# Side-chain replacements in a nanobody against a molybdopterin oxidoreductase

The nanobody covered a surface of strand and loop, with a helix at one margin, on a molybdopterin oxidoreductase from Chloroflexota. This patch combined aliphatic side chains, accessible backbone groups and charges of both signs. All structures and outcomes described here were computed, and none was measured experimentally.

Target sequence: MSEQRHFICITCPVGCAIDALVEGDELLEIKGHACNRGIAFIREELSAPKRMLTTTVRVEKGELPLVPVRSAEALPKEALLKVASLLRRVVLEAPISEHQLVMGDVLHTGVDIITSRAVSRSEN

Starting nanobody: EVQLVESGGGVVQPGGSLRLSCAASGFSLRGLRLYWYRQAAGIERELIASISSGGSTSYVDSVKGRFTISRDNSENTMYLQMNSLRAEDTGLYYCATLYEDEGLLRQVWGQGTLVTVSS

Folding the sequences together gives this model.
Amino acid sequence: MSEQRHFICITCPVGCAIDALVEGDELLEIKGHACNRGIAFIREELSAPKRMLTTTVRVEKGELPLVPVRSAEALPKEALLKVASLLRRVVLEAPISEHQLVMGDVLHTGVDIITSRAVSRSEN
Amino acid sequence: EVQLVESGGGVVQPGGSLRLSCAASGFSLRGLRLYWYRQAAGIERELIASISSGGSTSYVDSVKGRFTISRDNSENTMYLQMNSLRAEDTGLYYCATLYEDEGLLRQVWGQGTLVTVSS
């Protein structure tokens, strides 16, 4: 899916305002007074790798002992192992709703971790 | 031993105000991110506000400008000031956090306090 993104180039004193059409990390079009330095700046900003996180967390008193969780948005790649390590320590108690918040603004990324399914409370 | 207890719910007319409290016992709220959720009939629990250990707040759009989350670490209590209440704010209000217990992060919820907004 393509999207419009706005940049202020900081590579020279002019400070061009650049509008870019982007699909993922691909630069499709640019509009504005962009020089070769500004184009390189945009490509570098777009290449910061991000990944969706999916894993499981422990559940107590549930019909299942684990619940799948995911990041609500892509996380910086360098944060994935840290977030996964943190989530290994998490224990939820059933009942669990689908899309329930597990941890908000994880490691100051602005990204929430949410459940991917419901888990009912065990009758035992 | 470890629990959160909400209070301050009640019946109020549209446009009115309520202040909810969430008192923790058995553990300290200091250093934790704290959350308010609400649950309307037939709907899943939704996060409406959070506050970081440093006091940074976040709200969903439907309550921005009307609700204020705050914390008082010395009283081990979190608050939700609700102003300009509307009928759609009716529901059970829960506080929640993750607390550390022997290397695990355990979710703890309060029992919920009922807010009814009706004329």

Residues are numbered sequentially along each chain, without an antibody scheme. At the start, CDR3 residues G103 to Q107 ran along target R89 to L92, while binder E100 and R106 formed salt bridges with target R89 and E60, respectively. In CDR1, R33 paired with target D105 and Y35 rested on target L101. Framework residues E44 and L47 met target S97 and L101. Each step was made on the running best and compared with it.

## Step 1: E100->Y + L104->E

With E100->Y + L104->E in CDR3, the modelled interface deteriorated sharply, and the pair was discarded. Binder E100 had formed a salt bridge with target R89, and L104 had lain against target R89 and V91. The variant could not be placed reliably, so its contacts were unknown, and neither replacement could be blamed alone.

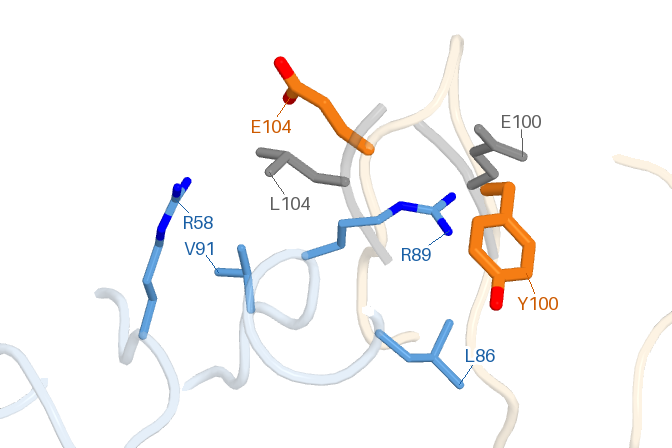
E100->Y + L104->E laid onto the earlier pose, with old side chains gray, new ones orange and target R58, L86, R89 and V91 blue. Throughout, dashed lines are the polar contacts of just the one model drawn; the text counts only contacts that most of the models share.

## Step 2: S52->T

The CDR2 replacement S52->T left the modelled interface about the same and was not kept. Neither side chain made a consistent target contact. Hydrogen bonds from binder Y35 to the target G104 backbone and from binder Q107 to target Q100 disappeared without evident cost.

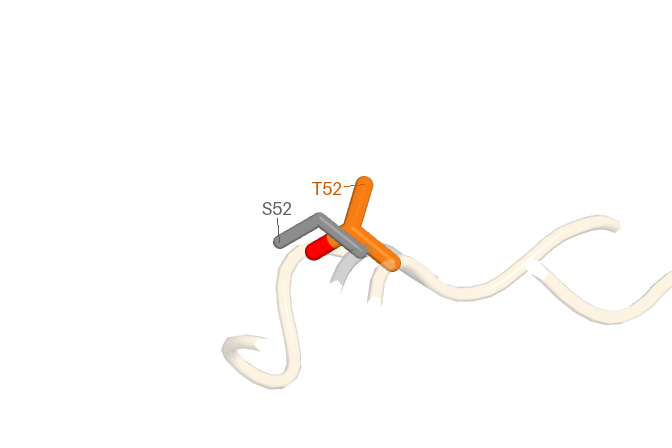
S52->T, with no target residue near enough to be drawn.

## Step 3: R33->W

R33->W in CDR1 made little difference to the modelled interface, so arginine stayed. Tryptophan lay against target D105 where arginine had formed a salt bridge, suggesting that this charge pair was dispensable.

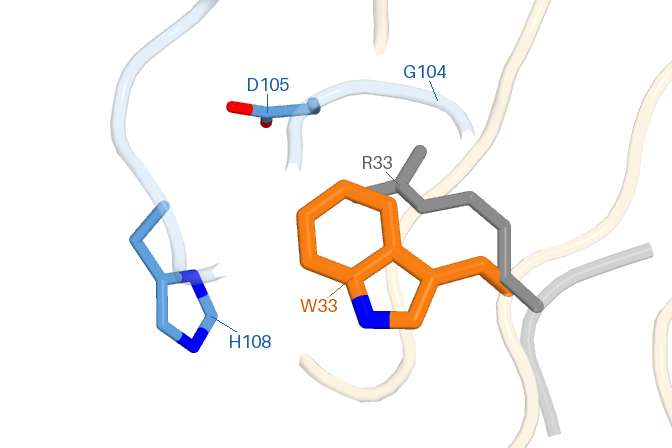
R33->W beside target G104, D105 and H108.

## Step 4: R33->K + L98->M

The modelled interface held level under R33->K + L98->M, and neither was retained. Lysine kept the positive charge but only grazed target G104 and D105. In CDR3, methionine leaned on target V90, whereas leucine had met target M103, so one hydrophobic contact may have substituted for another.

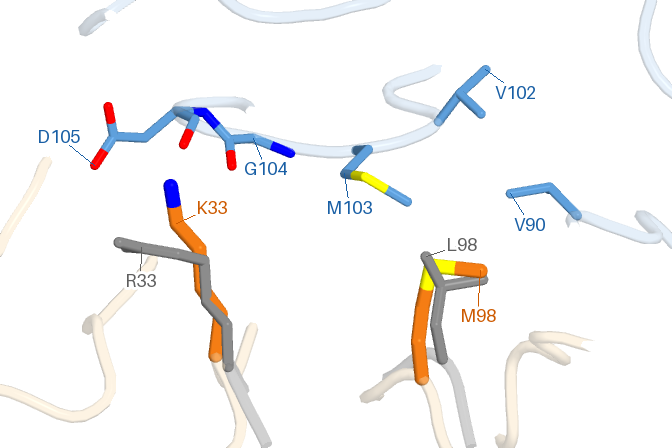
R33->K + L98->M with target V90, V102, M103, G104 and D105.

## Step 5: L98->S

After L98->S, the modelled interface deteriorated, and leucine was kept. The small, polar serine lost the contact with target M103 and found no stable partner. The backbone hydrogen bond between binder Q107 and target V91 also went, so nonpolar bulk at position 98 probably helped to seat CDR3.

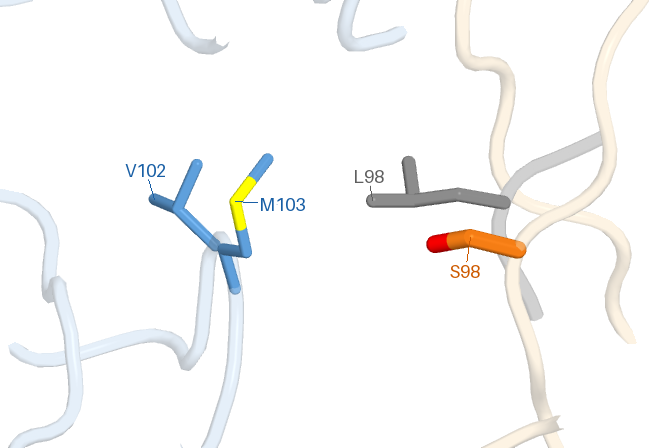
L98->S near target V102 and M103.

## Step 6: Y35->S

Y35->S in CDR1 caused the modelled interface to deteriorate and was dropped. Tyrosine had covered target L101 and hydrogen-bonded to the target G104 backbone. No dependable pose emerged for the variant, but serine was presumably too short for either role.

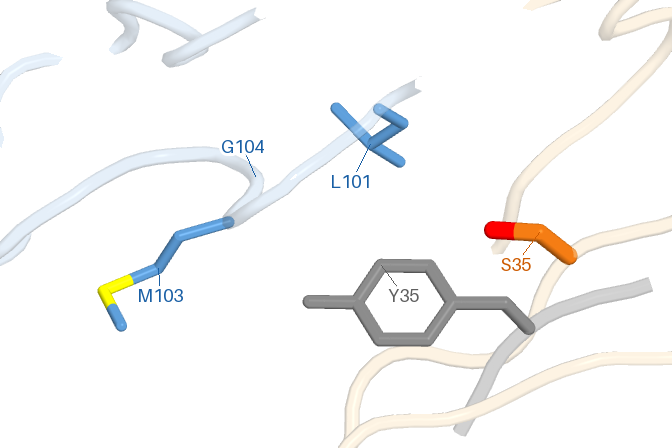
Y35->S with target L101, M103 and G104.

## Step 7: R33->D

R33->D improved the modelled interface and entered the running best. The salt bridge to target D105 was gone, and aspartate only brushed target M103 and G104. Binder Y35 also lost its hydrogen bond to target G104, as did binder Q107 with target V91 and Q100. These contacts did not explain the gain.

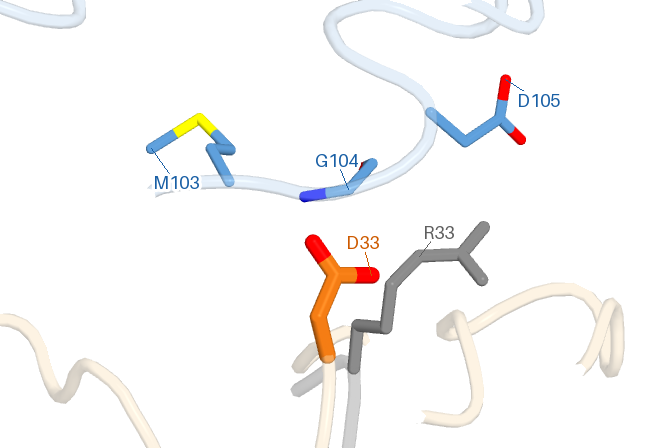
R33->D beside target M103, G104 and D105.

## Step 8: D33->T + L98->N

The modelled interface deteriorated with D33->T + L98->N, which was not carried forward. Threonine had no consistent partner. Asparagine exchanged leucine's light contacts with target V90, L92, V102 and M103 for a hydrogen bond to the V102 backbone. The pose moved, and binder Q107 bonded to the target L101 backbone. The new hydrogen bonds evidently did not offset the cost, which could have come from either replacement.

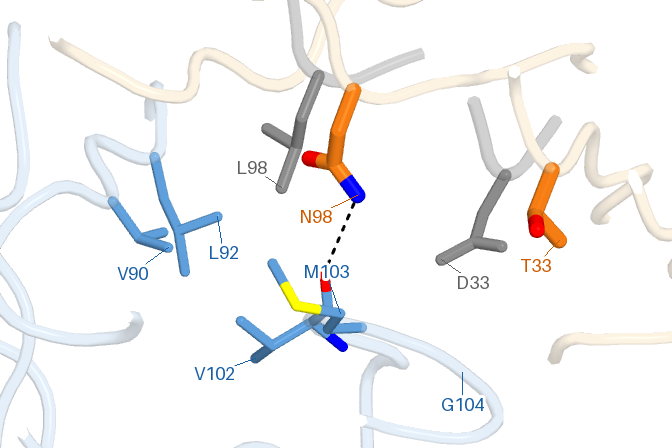
D33->T + L98->N with target V90, L92, V102, M103 and G104.

## Step 9: G103->D

G103->D in CDR3 left the modelled interface essentially unchanged, and glycine remained. Both residues hydrogen-bonded to target R89 through their backbone, an interaction that needs no particular side chain.

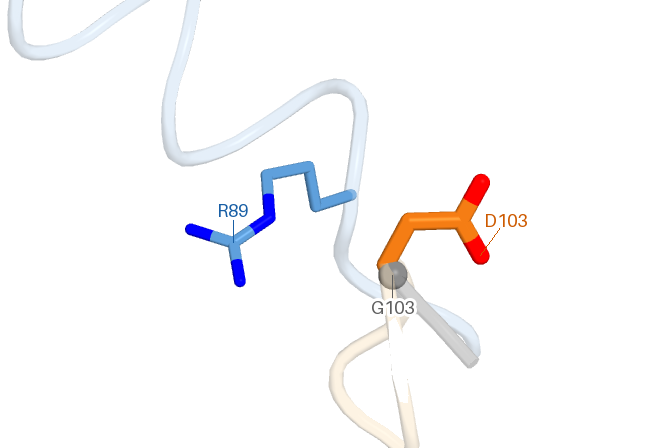
G103->D next to target R89.

## Step 10: L104->E

With L104->E, the modelled interface improved greatly, giving a new running best. Leucine had rested on target R89 and V91, whereas glutamate formed a salt bridge with target R58. Framework R45 gained a salt bridge with target E93, although it also approached the like-charged target R121.

The new charge pairs may have contributed in this background. The result also cast suspicion on E100->Y in step 1, though binder position 33 had changed in between.

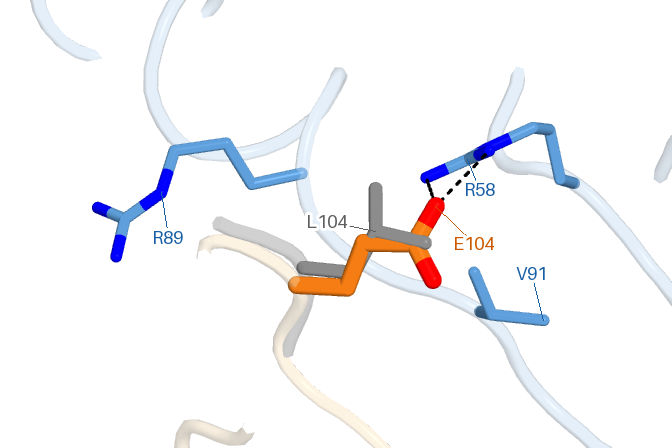
L104->E with target R58, R89 and V91.

## Step 11: G103->D + Q107->H

G103->D + Q107->H improved the modelled interface, and both joined the running best. Binder D103 lost the backbone hydrogen bond to target R89 and scarcely reached that residue. Histidine preserved glutamine's contact with target L92 and its hydrogen bond to the target E93 backbone, and it also lay against E93.

Elsewhere, binder L98 met target L92, binder E104 met target V91, and framework W109 hydrogen-bonded to target E93. A closer fit along this strand was a plausible cause, but Q107->H was never tested alone.

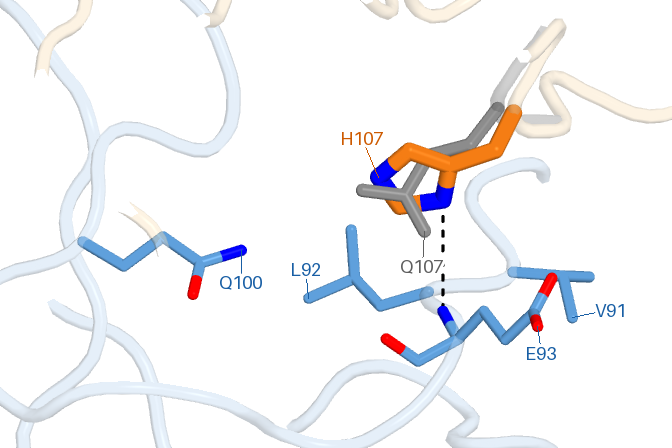
Q107->H with target V91, L92, E93 and Q100.

## Step 12: D33->F

D33->F produced a large deterioration of the modelled interface and was rejected. In the running best, D33 now sat against target L101 and M103 and hydrogen-bonded to the target G104 backbone. Phenylalanine, whose side chain cannot make that bond, lay on target D105 instead.

The pose shifted: binder Y35 moved its hydrogen bond from the backbone of target L101 to that of G104, binder L47 went from target Q100 to L101, and binder E44 left target R121. Aspartate therefore appeared to hold the nanobody in a particular register on this loop.

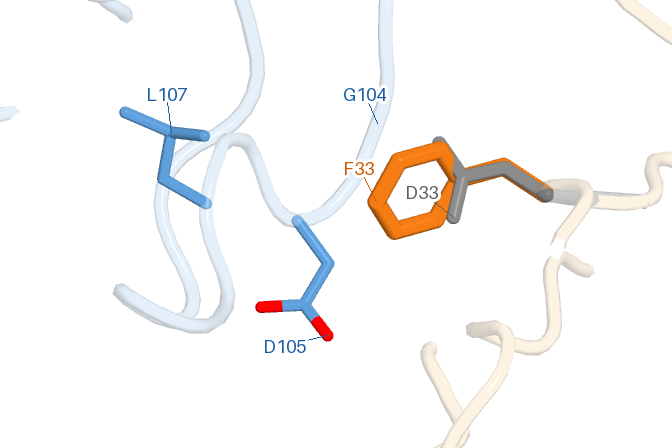
D33->F near target G104, D105 and L107, with the old binder laid onto the new pose.

## Step 13: S52->E + R106->H

Under S52->E + R106->H, the modelled interface deteriorated severely, and the running best stood. Binder S52 had by now come to rest on target L101, while R106 in CDR3 paired with target E60 and covered target V91. The variant had no trustworthy pose. Loss of the salt bridge, a new charge beside a hydrophobic residue, or both could have been responsible.

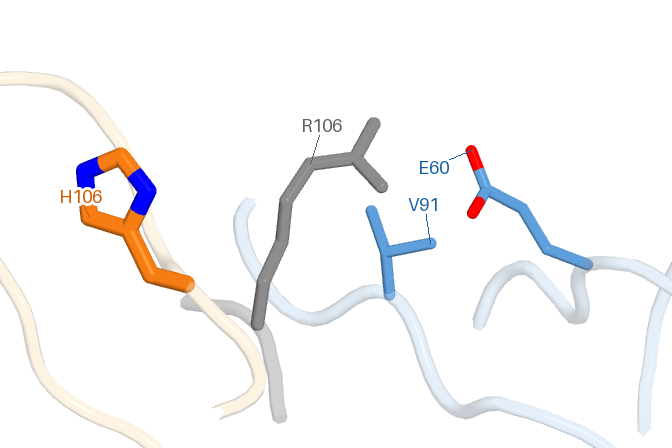
R106->H near target E60 and V91, with the variant laid onto the earlier pose.

## Step 14: D33->H + L98->I

The pair D33->H + L98->I made the modelled interface deteriorate greatly and was set aside. Histidine lay on target G104 and D105 without aspartate's hydrogen bond, and isoleucine contacted target M103 in place of L92. Binder Y35, E44 and L47 lost the same contacts as in step 12, while binder E104 and L105 gained packing on target R58 and L86. The similar shift pointed to position 33, although the two replacements were not separated.

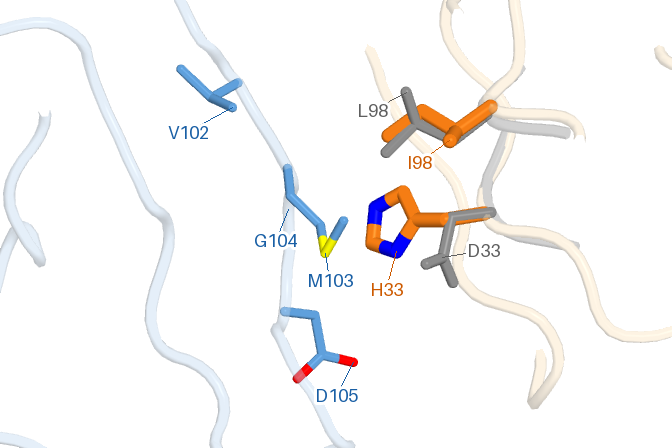
D33->H + L98->I near target V102, M103, G104 and D105, with the old binder laid onto the new pose.

## Step 15: E104->L

The reversion E104->L had no appreciable effect on the modelled interface, and glutamate was retained. Leucine gave up the salt bridge with target R58 and settled again on target R89 and V91. The large benefit in step 10 thus seemed to depend on context. Perhaps the replacements from step 11 had made the salt bridge redundant.

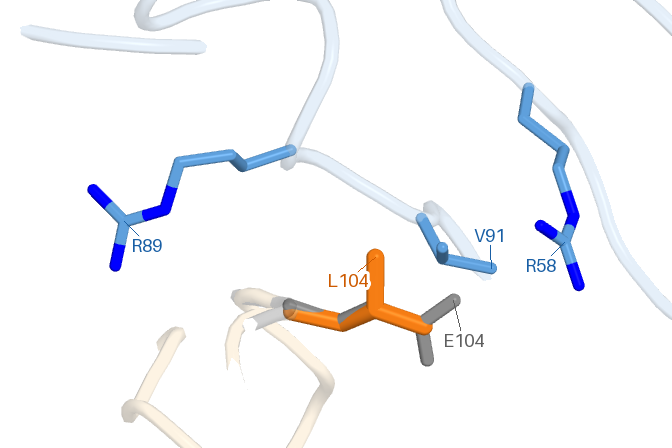
E104->L with target R58, R89 and V91.

## Step 16: D33->M

The modelled interface deteriorated steeply with D33->M, so aspartate stayed. Methionine reached target G104 and D105 but made no hydrogen bond to the loop. The pose slid much as in step 12, with binder E44 leaving target R121 and bonding to target S97. A flexible nonpolar chain apparently served no better than a ring.

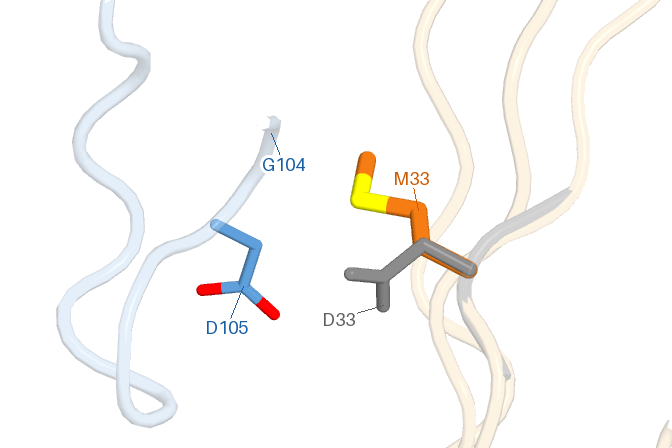
D33->M near target G104 and D105, with the old binder laid onto the new pose.

## Step 17: D33->S

D33->S led to a large deterioration of the modelled interface and was not adopted. Serine made only glancing contact with target G104, and binder Y35, E44 and L47 again lost their previous contacts as the pose moved. Because a small residue produced the same shift, bulk alone was unlikely to explain the earlier losses here.

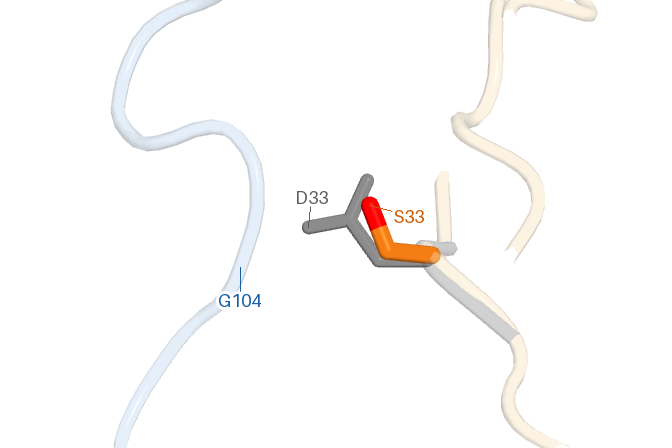
D33->S near target G104, with the old binder laid onto the new pose.

## Step 18: D33->Q + D103->N

With D33->Q + D103->N, the modelled interface deteriorated sharply, and neither was kept. Binder N103 skimmed target R89, as aspartate had. Glutamine lay on target G104 and hydrogen-bonded to the D105 backbone, one residue along from aspartate's partner, and the familiar shift followed. Position 33 was the likelier cause, suggesting that a longer, neutral hydrogen-bonding group could not stand in for the short carboxylate.

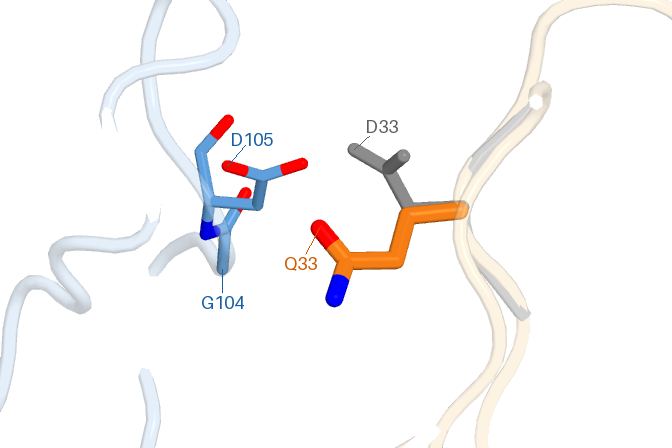
D33->Q near target G104 and D105, with the old binder laid onto the new pose.

## The resulting design

The overall best was the design from step 11, carrying R33->D + G103->D + L104->E + Q107->H. Its modelled interface was greatly improved over the start and was predicted with confidence.

Final nanobody: EVQLVESGGGVVQPGGSLRLSCAASGFSLRGLDLYWYRQAAGIERELIASISSGGSTSYVDSVKGRFTISRDNSENTMYLQMNSLRAEDTGLYYCATLYEDEDELRHVWGQGTLVTVSS

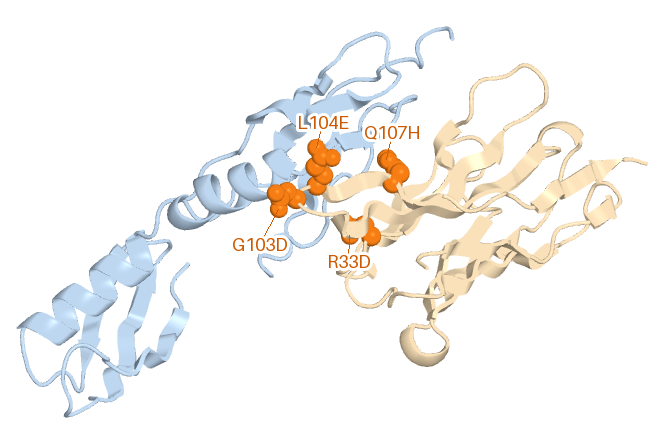
The whole final complex, with the target pale blue, the binder pale orange and the side chains that differ from the start as orange spheres.

## What the predictions favored on this target

At the target loop from L101 to G104, the predictions favored aspartate at binder position 33, hydrogen-bonded to the G104 backbone, and tyrosine at 35, covering L101 and bonding to its backbone. CDR2 serines flanked them, with S50 and S52 on target L101 and with S53 and S56 bonded to target G104 and D112. Framework E44 met target P95 and R121, and framework L47 met target Q100.

Along target R89 to E93, the favored binder had a hydrophobic residue at 98, backbone pairing through L105, and H107 and W109 against target E93. H107 was accompanied by D103, which made little contact. Binder R106 complemented target E60, while position 104 ultimately accepted either glutamate facing target R58 or leucine on target R89 and V91.

The predictions argued against small polar residues at binder positions 35 and 98, and against the pairs E100->Y + L104->E and S52->E + R106->H. Most consistently, they disfavored giving up binder D33: every variant that replaced it deteriorated, whether the new side chain was aromatic, flexible, small or polar.